Editing a minibinder against a TonB C-terminal domain-containing protein

The target is a TonB C-terminal domain-containing protein from Bacteroidota.

Target sequence: MKTNFFVIAGMLFFSAFAKAQTHYDYRQDSLQFKMYTRLYIGEKLEVDSLTVKKIFCDFCSEKQMDVLQQEAMRQSMLERYNPKYRKPGEHRLALVVRFSKKDFKNLNEQNE

Starting binder sequence: MKKYKDEIIELAKKSDKKIKKELVEFLKNKGFKDEFFTEEKLAMLATAAKKDPNGFNEVLYSAMKSLSEEELEAIIEFLKKKV

Backbone model:
């Protein structure tokens, strides 16, 4: 029976854990924002329209919300290349936008 | 690292459709696994390489958002051999 020595001897798992720790450190220095948009694809598989339905941020200033809306639009436009959205119709998108805490706070002090 | 990402985009702009398709295959084989460099992003890159080379650069930039310097250097080395 025994065992779990292959798991212990697998130094590759330590490498995976190190990457996970680096990922956690990265997230501690950034903010993530969930948002919902709707992407309307026409018969020529071009974007007919795009609307931002919801951005989840209880603490954002008006300026910060404007920047998040612009980023939501930009990222949603990229989804026109996503094979699952390459058909005519309304597509409901759920996005996560990431900013560094420093960059996001600086939006209140500087325009763009 | 803006410097690495900017260099990759400049090399990608110089790359023709064939090289862009080869880059997509290289990225698939490297197996960069993070929240922004997913199978879905690779499919988006493949579609853009086929349909819209300018859109390819936009998707590529977005997909590189969380790559390490070492991963970015690997992409640069690949492209330099092709361009």
């Amino acid at each position: 029976m025994k065992t779990n020595f292959f798991v212990i001897a697998g130094m590759l798992f330590f490498s995976a854990f190190a990457k996970a720790q680096t990922h956690y450190d990265y997230r501690q220095d950034s903010l993530q924002f969930k948002m919902y948009t709707r992407l309307y694809i026409g018969e020529k598989l071009e974007v007919d329209s795009l609307t931002v339905k919801k951005i989840f941020c209880d603490f954002c200033s008006e300026k910060q919300m404007d920047v998040l809306q612009q980023e939501a639009m930009r990222q949603s436009m990229l989804e026109r290349y996503n094979p699952k959205y390459r058909k005519p119709g309304e597509h409901r998108l759920a996005l996560v936008v990431r900013f560094s805490k420093k960059d996001f706070k600086n939006l209140n002090e500087q325009n763009e | 690292m803006k410097k690495y990402k900017d260099e990759i985009i400049e090399l990608a702009k110089k790359s023709d459709k064939k090289i862009k398709k080869e880059l997509v295959e290289f990225l698939k084989n490297k197996g960069f696994k993070d929240e922004f460099f997913t199978e879905e992003k690779l499919a988006m890159l493949a579609t853009a390489a086929k349909k819209d080379p300018n859109g390819f650069n936009e998707v590529l930039y977005s997909a590189m958002k969380s790559l390490s310097e070492e991963e970015l250097e690997a992409i640069i080395e690949f492209l330099k051999k092709k361009v």

All structures and binding effects described here are computed predictions rather than measurements.

The first variant puts valine in place of Met44, in the binder's third helix. When introduced into this binder, the edit is predicted to impair binding. Met44 lies against the target's Leu78, Glu79, Tyr81 and Asn82, and with valine the binder cannot be placed reliably. A short, branched side chain probably cannot span that patch. The starting design remains the incumbent, the best design so far, on which each new variant is built and against which it is judged.

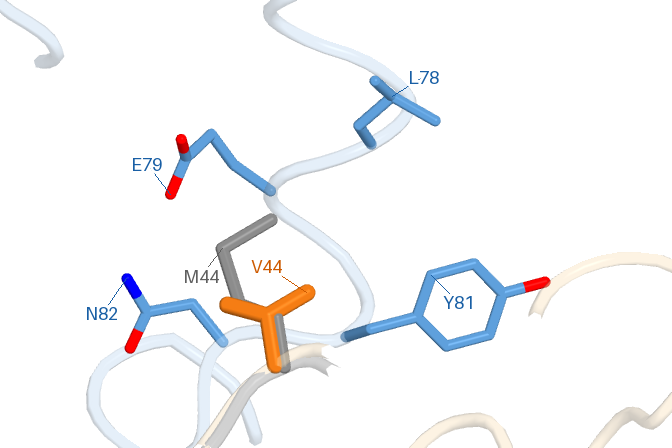
Valine (orange) in place of Met44 (gray), overlaid on the earlier pose, with target Leu78, Glu79, Tyr81 and Asn82 (blue). Dashes in these pictures mark polar contacts in a single prediction; the text follows the consensus of the predictions, so the two can differ.

Next come valine in place of Thr47, in the third helix, and phenylalanine in place of Val59, in the fourth. For predicted binding, the pair is detrimental. Both original residues touch target Tyr81, and Thr47 also hydrogen-bonds to its backbone and touches target Arg86. No convincing complex emerges. Valine lacks threonine's hydroxyl and phenylalanine may crowd the tyrosine, so either could be responsible.

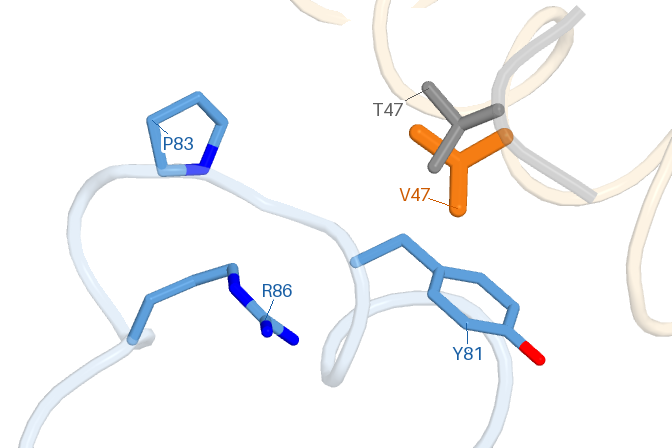
Valine in place of Thr47, with target Tyr81, Pro83 and Arg86.

With aspartate in place of Ser62, in the fourth helix, modelled binding is enhanced. Serine only grazes target Leu78, whereas aspartate rests against it and forms a salt bridge with target Arg74. These gains apparently outweigh the nearby negative charge of target Glu71. This variant becomes the incumbent.

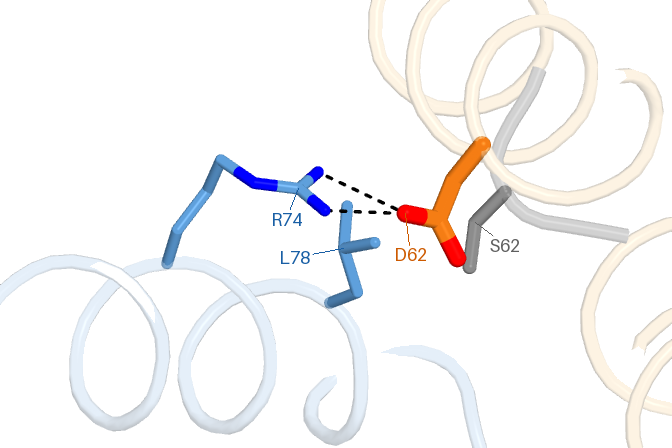
Aspartate in place of Ser62, with target Arg74 and Leu78.

Valine in place of Ala43 together with leucine in place of Ala48 is predicted to be strongly detrimental relative to the incumbent. These third-helix alanines sit against target Pro83 and Tyr81, respectively. The variant has no dependable binding position, perhaps because at least one site lacks room for a larger side chain.

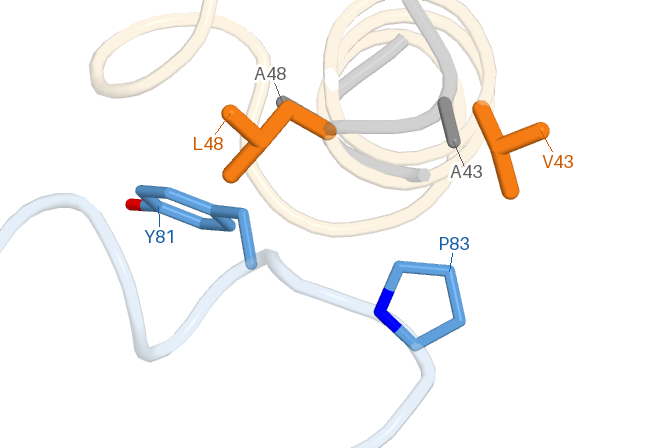
Leucine in place of Ala48 and valine in place of Ala43, overlaid on the earlier pose, with target Tyr81 and Pro83.

Once phenylalanine is in place of Glu35 and glutamine in place of Asp62, affinity is expected to be lower. In the incumbent, the loop residue Glu35 forms a salt bridge with target Arg98, which phenylalanine hardly reaches. Glutamine still meets target Leu78 but offers target Arg74 only a hydrogen bond. Losing either charge pair could explain the decline.

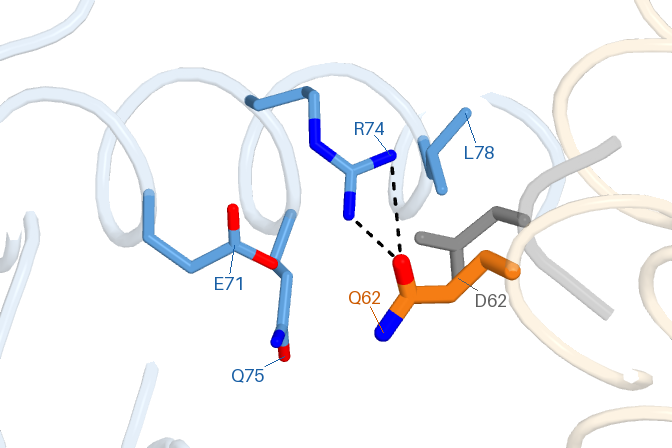
Glutamine in place of Asp62, with target Glu71, Arg74, Gln75 and Leu78.

Introduced together, aspartate in place of Glu35 and leucine in place of Asp52 impair predicted binding. The shorter acid keeps the bridge to target Arg98. Leucine, also in a loop, still touches target Tyr81 but cannot hydrogen-bond to it as Asp52 does, and binder Thr47 loses its hold on target Tyr81 and Arg86. The contacts suggest trouble around the tyrosine, although neither edit is tested alone.

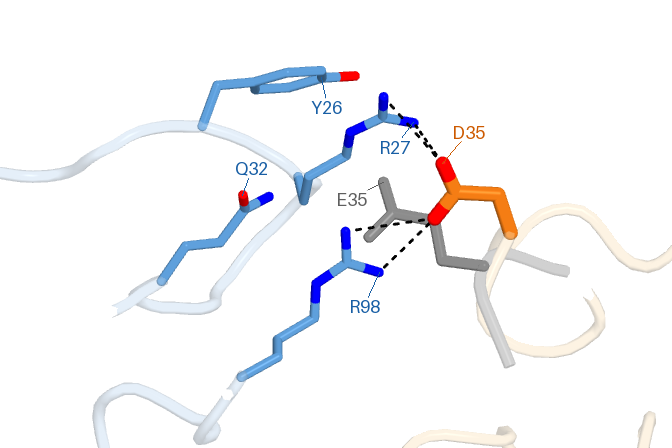
Aspartate in place of Glu35, with target Tyr26, Arg27, Gln32 and Arg98.

For computed binding, asparagine in place of Asp34 is roughly neutral. Neither side chain makes a lasting contact with the target from this loop position. The binder's neighbouring Glu35 loses its bridge to target Arg98, which suggests that this bridge contributes little. The edit is not kept.

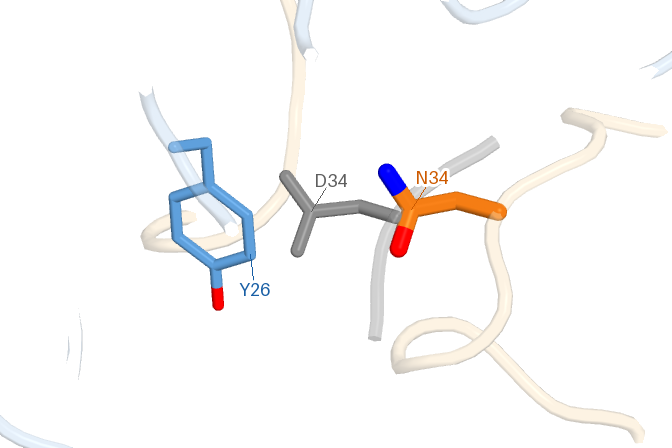
Asparagine in place of Asp34, with target Tyr26.

With arginine in place of Glu58 and asparagine in place of Lys65, both in the fourth helix, predicted binding is sharply reduced. Glu58 pairs with target Arg80, while Lys65 pairs with target Glu71 despite lying near target Arg74. The variant cannot be positioned with confidence. One edit reverses a charge and the other removes one, plausibly spoiling the electrostatic match along this helix.

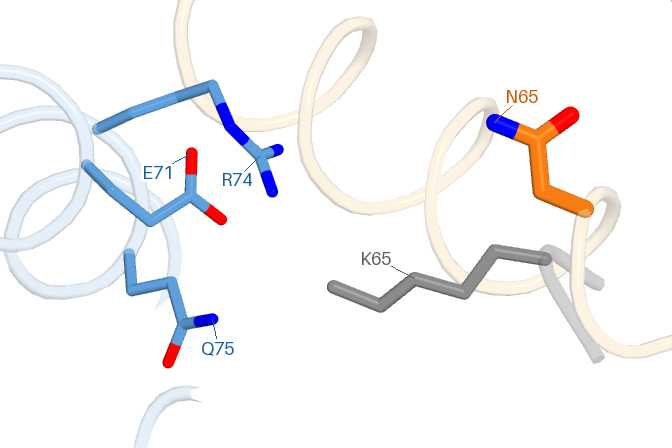
Asparagine in place of Lys65, overlaid on the earlier pose, with target Glu71, Arg74 and Gln75.

Valine in place of Phe36 combined with asparagine in place of Met44 is expected to be highly detrimental relative to the incumbent. Phe36 leans on target Arg98 from a loop, and Met44 covers the patch around target Leu78 and Tyr81. Both replacements offer less nonpolar surface, which may be why no credible complex appears.

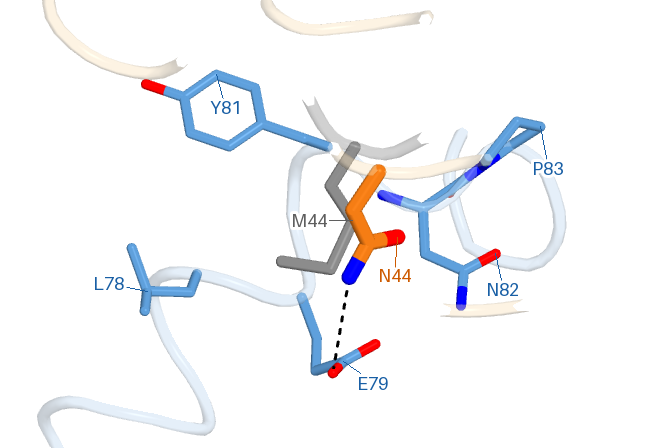
Asparagine in place of Met44, with target Leu78, Glu79, Tyr81, Asn82 and Pro83.

Once threonine is in place of Asp62, predicted affinity is lower. Contact with target Leu78 survives, but the salt bridge to target Arg74 becomes a hydrogen bond, as it does with glutamine. This single edit supports the inference that negative charge, beyond mere polarity, is what suits position 62.

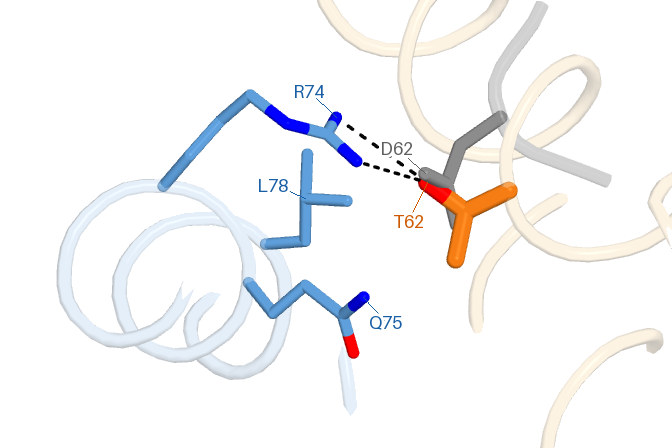
Threonine in place of Asp62, with target Arg74, Gln75 and Leu78.

When introduced into the incumbent, leucine in place of Met44 and isoleucine in place of Asp52 severely impair modelled binding. Both original residues touch target Tyr81, and the variant's placement is uncertain. Branched leucine may fit less well than flexible methionine, and isoleucine cannot supply aspartate's hydrogen bond, but their effects cannot be separated.

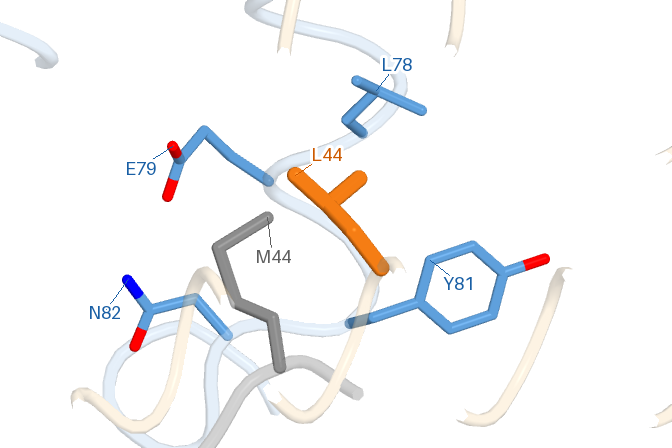
Leucine in place of Met44, overlaid on the earlier pose, with target Leu78, Glu79, Tyr81 and Asn82.

For predicted binding, valine in place of Asp52 with alanine in place of Asp62 is very detrimental. The edits remove the carboxylates that engage target Tyr81 and Arg74, and no trustworthy arrangement is found. Giving up both polar anchors at once is a likely cause.

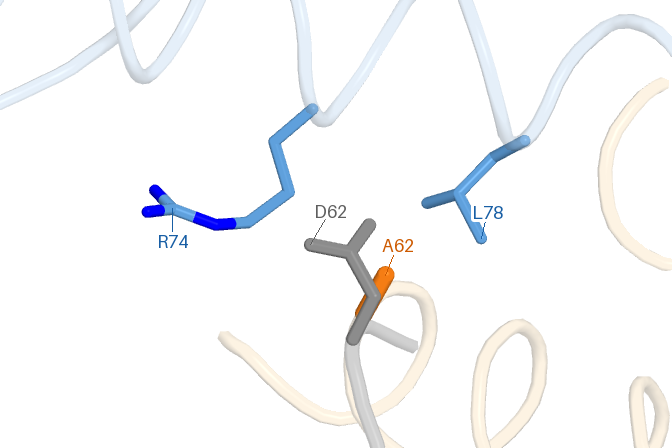
Alanine in place of Asp62, with target Arg74 and Leu78.

With serine in place of both Thr47 and Asp62, computed binding is greatly reduced. The binder has no well-defined position on the target. Restoring Ser62 removes the charge that pairs with target Arg74, and leaves Ser47 as the only difference from the starting design. Since serine retains a hydroxyl, threonine's methyl group may also help seat the binder against target Tyr81.

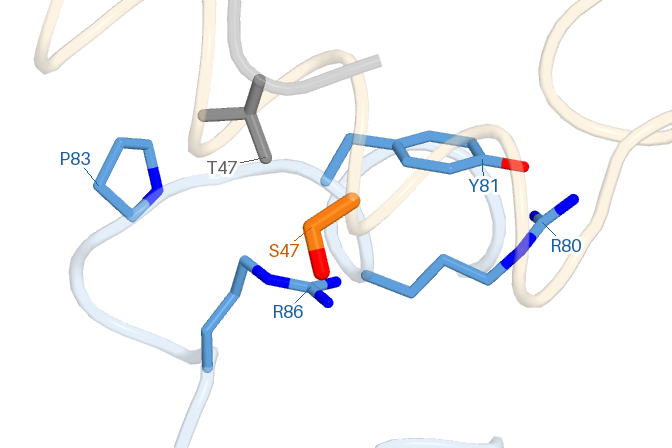
Serine in place of Thr47, overlaid on the earlier pose, with target Arg80, Tyr81, Pro83 and Arg86.

Lysine in place of Thr47 is predicted to be strongly detrimental relative to the incumbent. No reliable complex remains to inspect. A long, positive side chain probably cannot reproduce threonine's close hydrogen bond to the backbone of target Tyr81, and it may repel target Arg86.

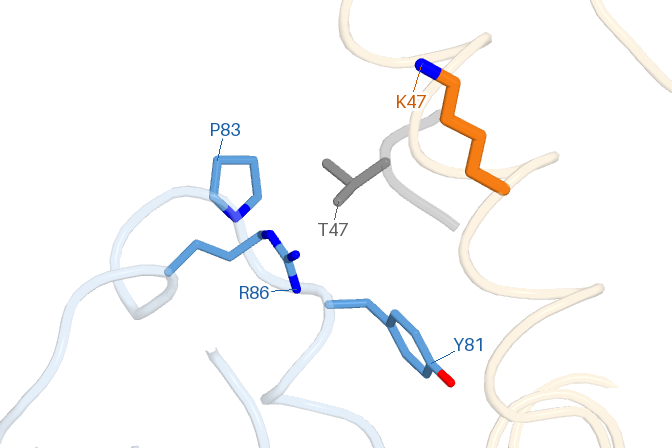
Lysine in place of Thr47, overlaid on the earlier pose, with target Tyr81, Pro83 and Arg86.

Once leucine is in place of Lys21 and isoleucine in place of Lys51, affinity is expected to be much higher. Position 21, in the second helix, has no persistent target contact before or after. In the third helix, Lys51 only brushes target Arg86, whereas isoleucine settles against target Tyr81. Binder Thr47 loses its contact with that arginine. Extra nonpolar cover for the tyrosine is a plausible explanation, but the gain belongs to the pair, and both edits enter the incumbent.

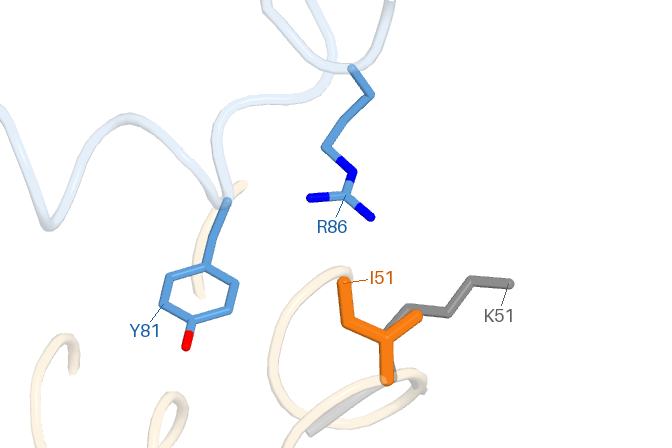
Isoleucine in place of Lys51, with the earlier binder overlaid on the new pose, beside target Tyr81 and Arg86.

Introduced together, glutamate in place of Lys3, in the first helix, and isoleucine in place of Ala63, in the fourth, improve predicted binding. Neither position steadily touches the target before or after, so their own contacts do not explain the result. Elsewhere, binder Asp34 gains a salt bridge to target Arg98, while binder Glu35 hydrogen-bonds to target Gln32 and binder Phe36 rests against that glutamine. The effect may therefore be indirect. Both edits are carried forward.

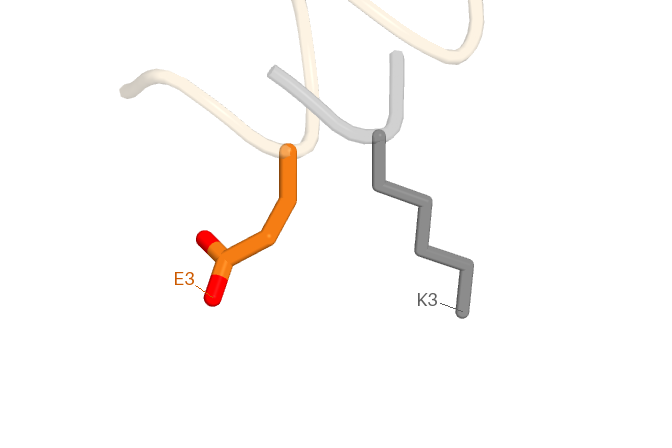
Glutamate in place of Lys3, with no target residue near enough to draw.

With aspartate in place of both Glu40, in the third helix, and Ser66, in the fourth, modelled binding is reduced. The shorter Asp40 keeps a salt bridge to target Lys84 but loses glutamate's hydrogen bond and packing with target Asn82. Asp66 turns a hydrogen bond with target Arg98 into a salt bridge, and binder Lys65 regains its bridge to target Glu71, but binder Glu35 and Phe36 let go of target Gln32. The added charge pairs apparently do not repay these losses, and the incumbent stands.

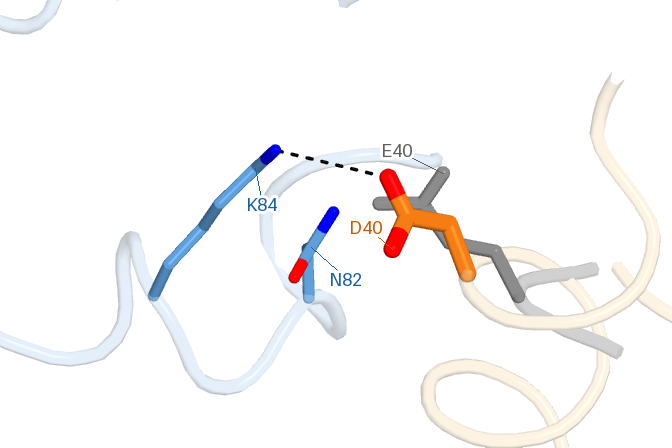
Aspartate in place of Glu40, with target Asn82 and Lys84.

The best design overall carries the new residues Glu3, Leu21, Ile51, Asp62 and Ile63. It is predicted to bind far better than the starting design, through a confidently modelled interface.

Final binder sequence: MKEYKDEIIELAKKSDKKIKLELVEFLKNKGFKDEFFTEEKLAMLATAAKIDPNGFNEVLYDIMKSLSEEELEAIIEFLKKKV

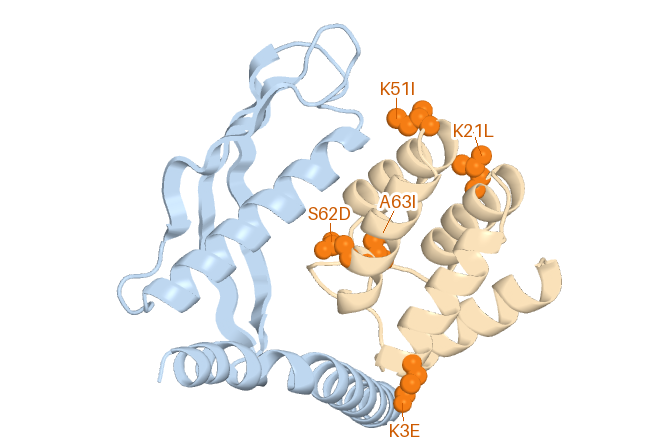
The whole final complex, with the target in pale blue, the binder in pale orange and the side chains that differ from the start as orange spheres.

The predictions favor a binder that closely surrounds target Tyr81. That means flexible methionine at 44, threonine at 47 to hydrogen-bond to the target backbone, hydrogen-bonding aspartate at 52, and nonpolar Ala48, Ile51 and Val59, with small Ala43 against target Pro83. Of these, only Met44 and Thr47 are supported by single edits.

Around this core, the predictions favor a negative charge at binder position 62, facing target Arg74. Paired edits more tentatively support Glu58 opposite target Arg80, Glu40 long enough to reach target Asn82 as well as Lys84, and aromatic Phe36 against the target's strand residues Gln32 and Val96 to Arg98. They disfavor shorter or branched replacements for Met44, lysine at 47, neutral residues at 62, and combinations that enlarge the interface alanines or make position 52 nonpolar. An extra salt bridge does not guarantee better predicted binding when existing hydrogen bonds and packing are lost alongside it.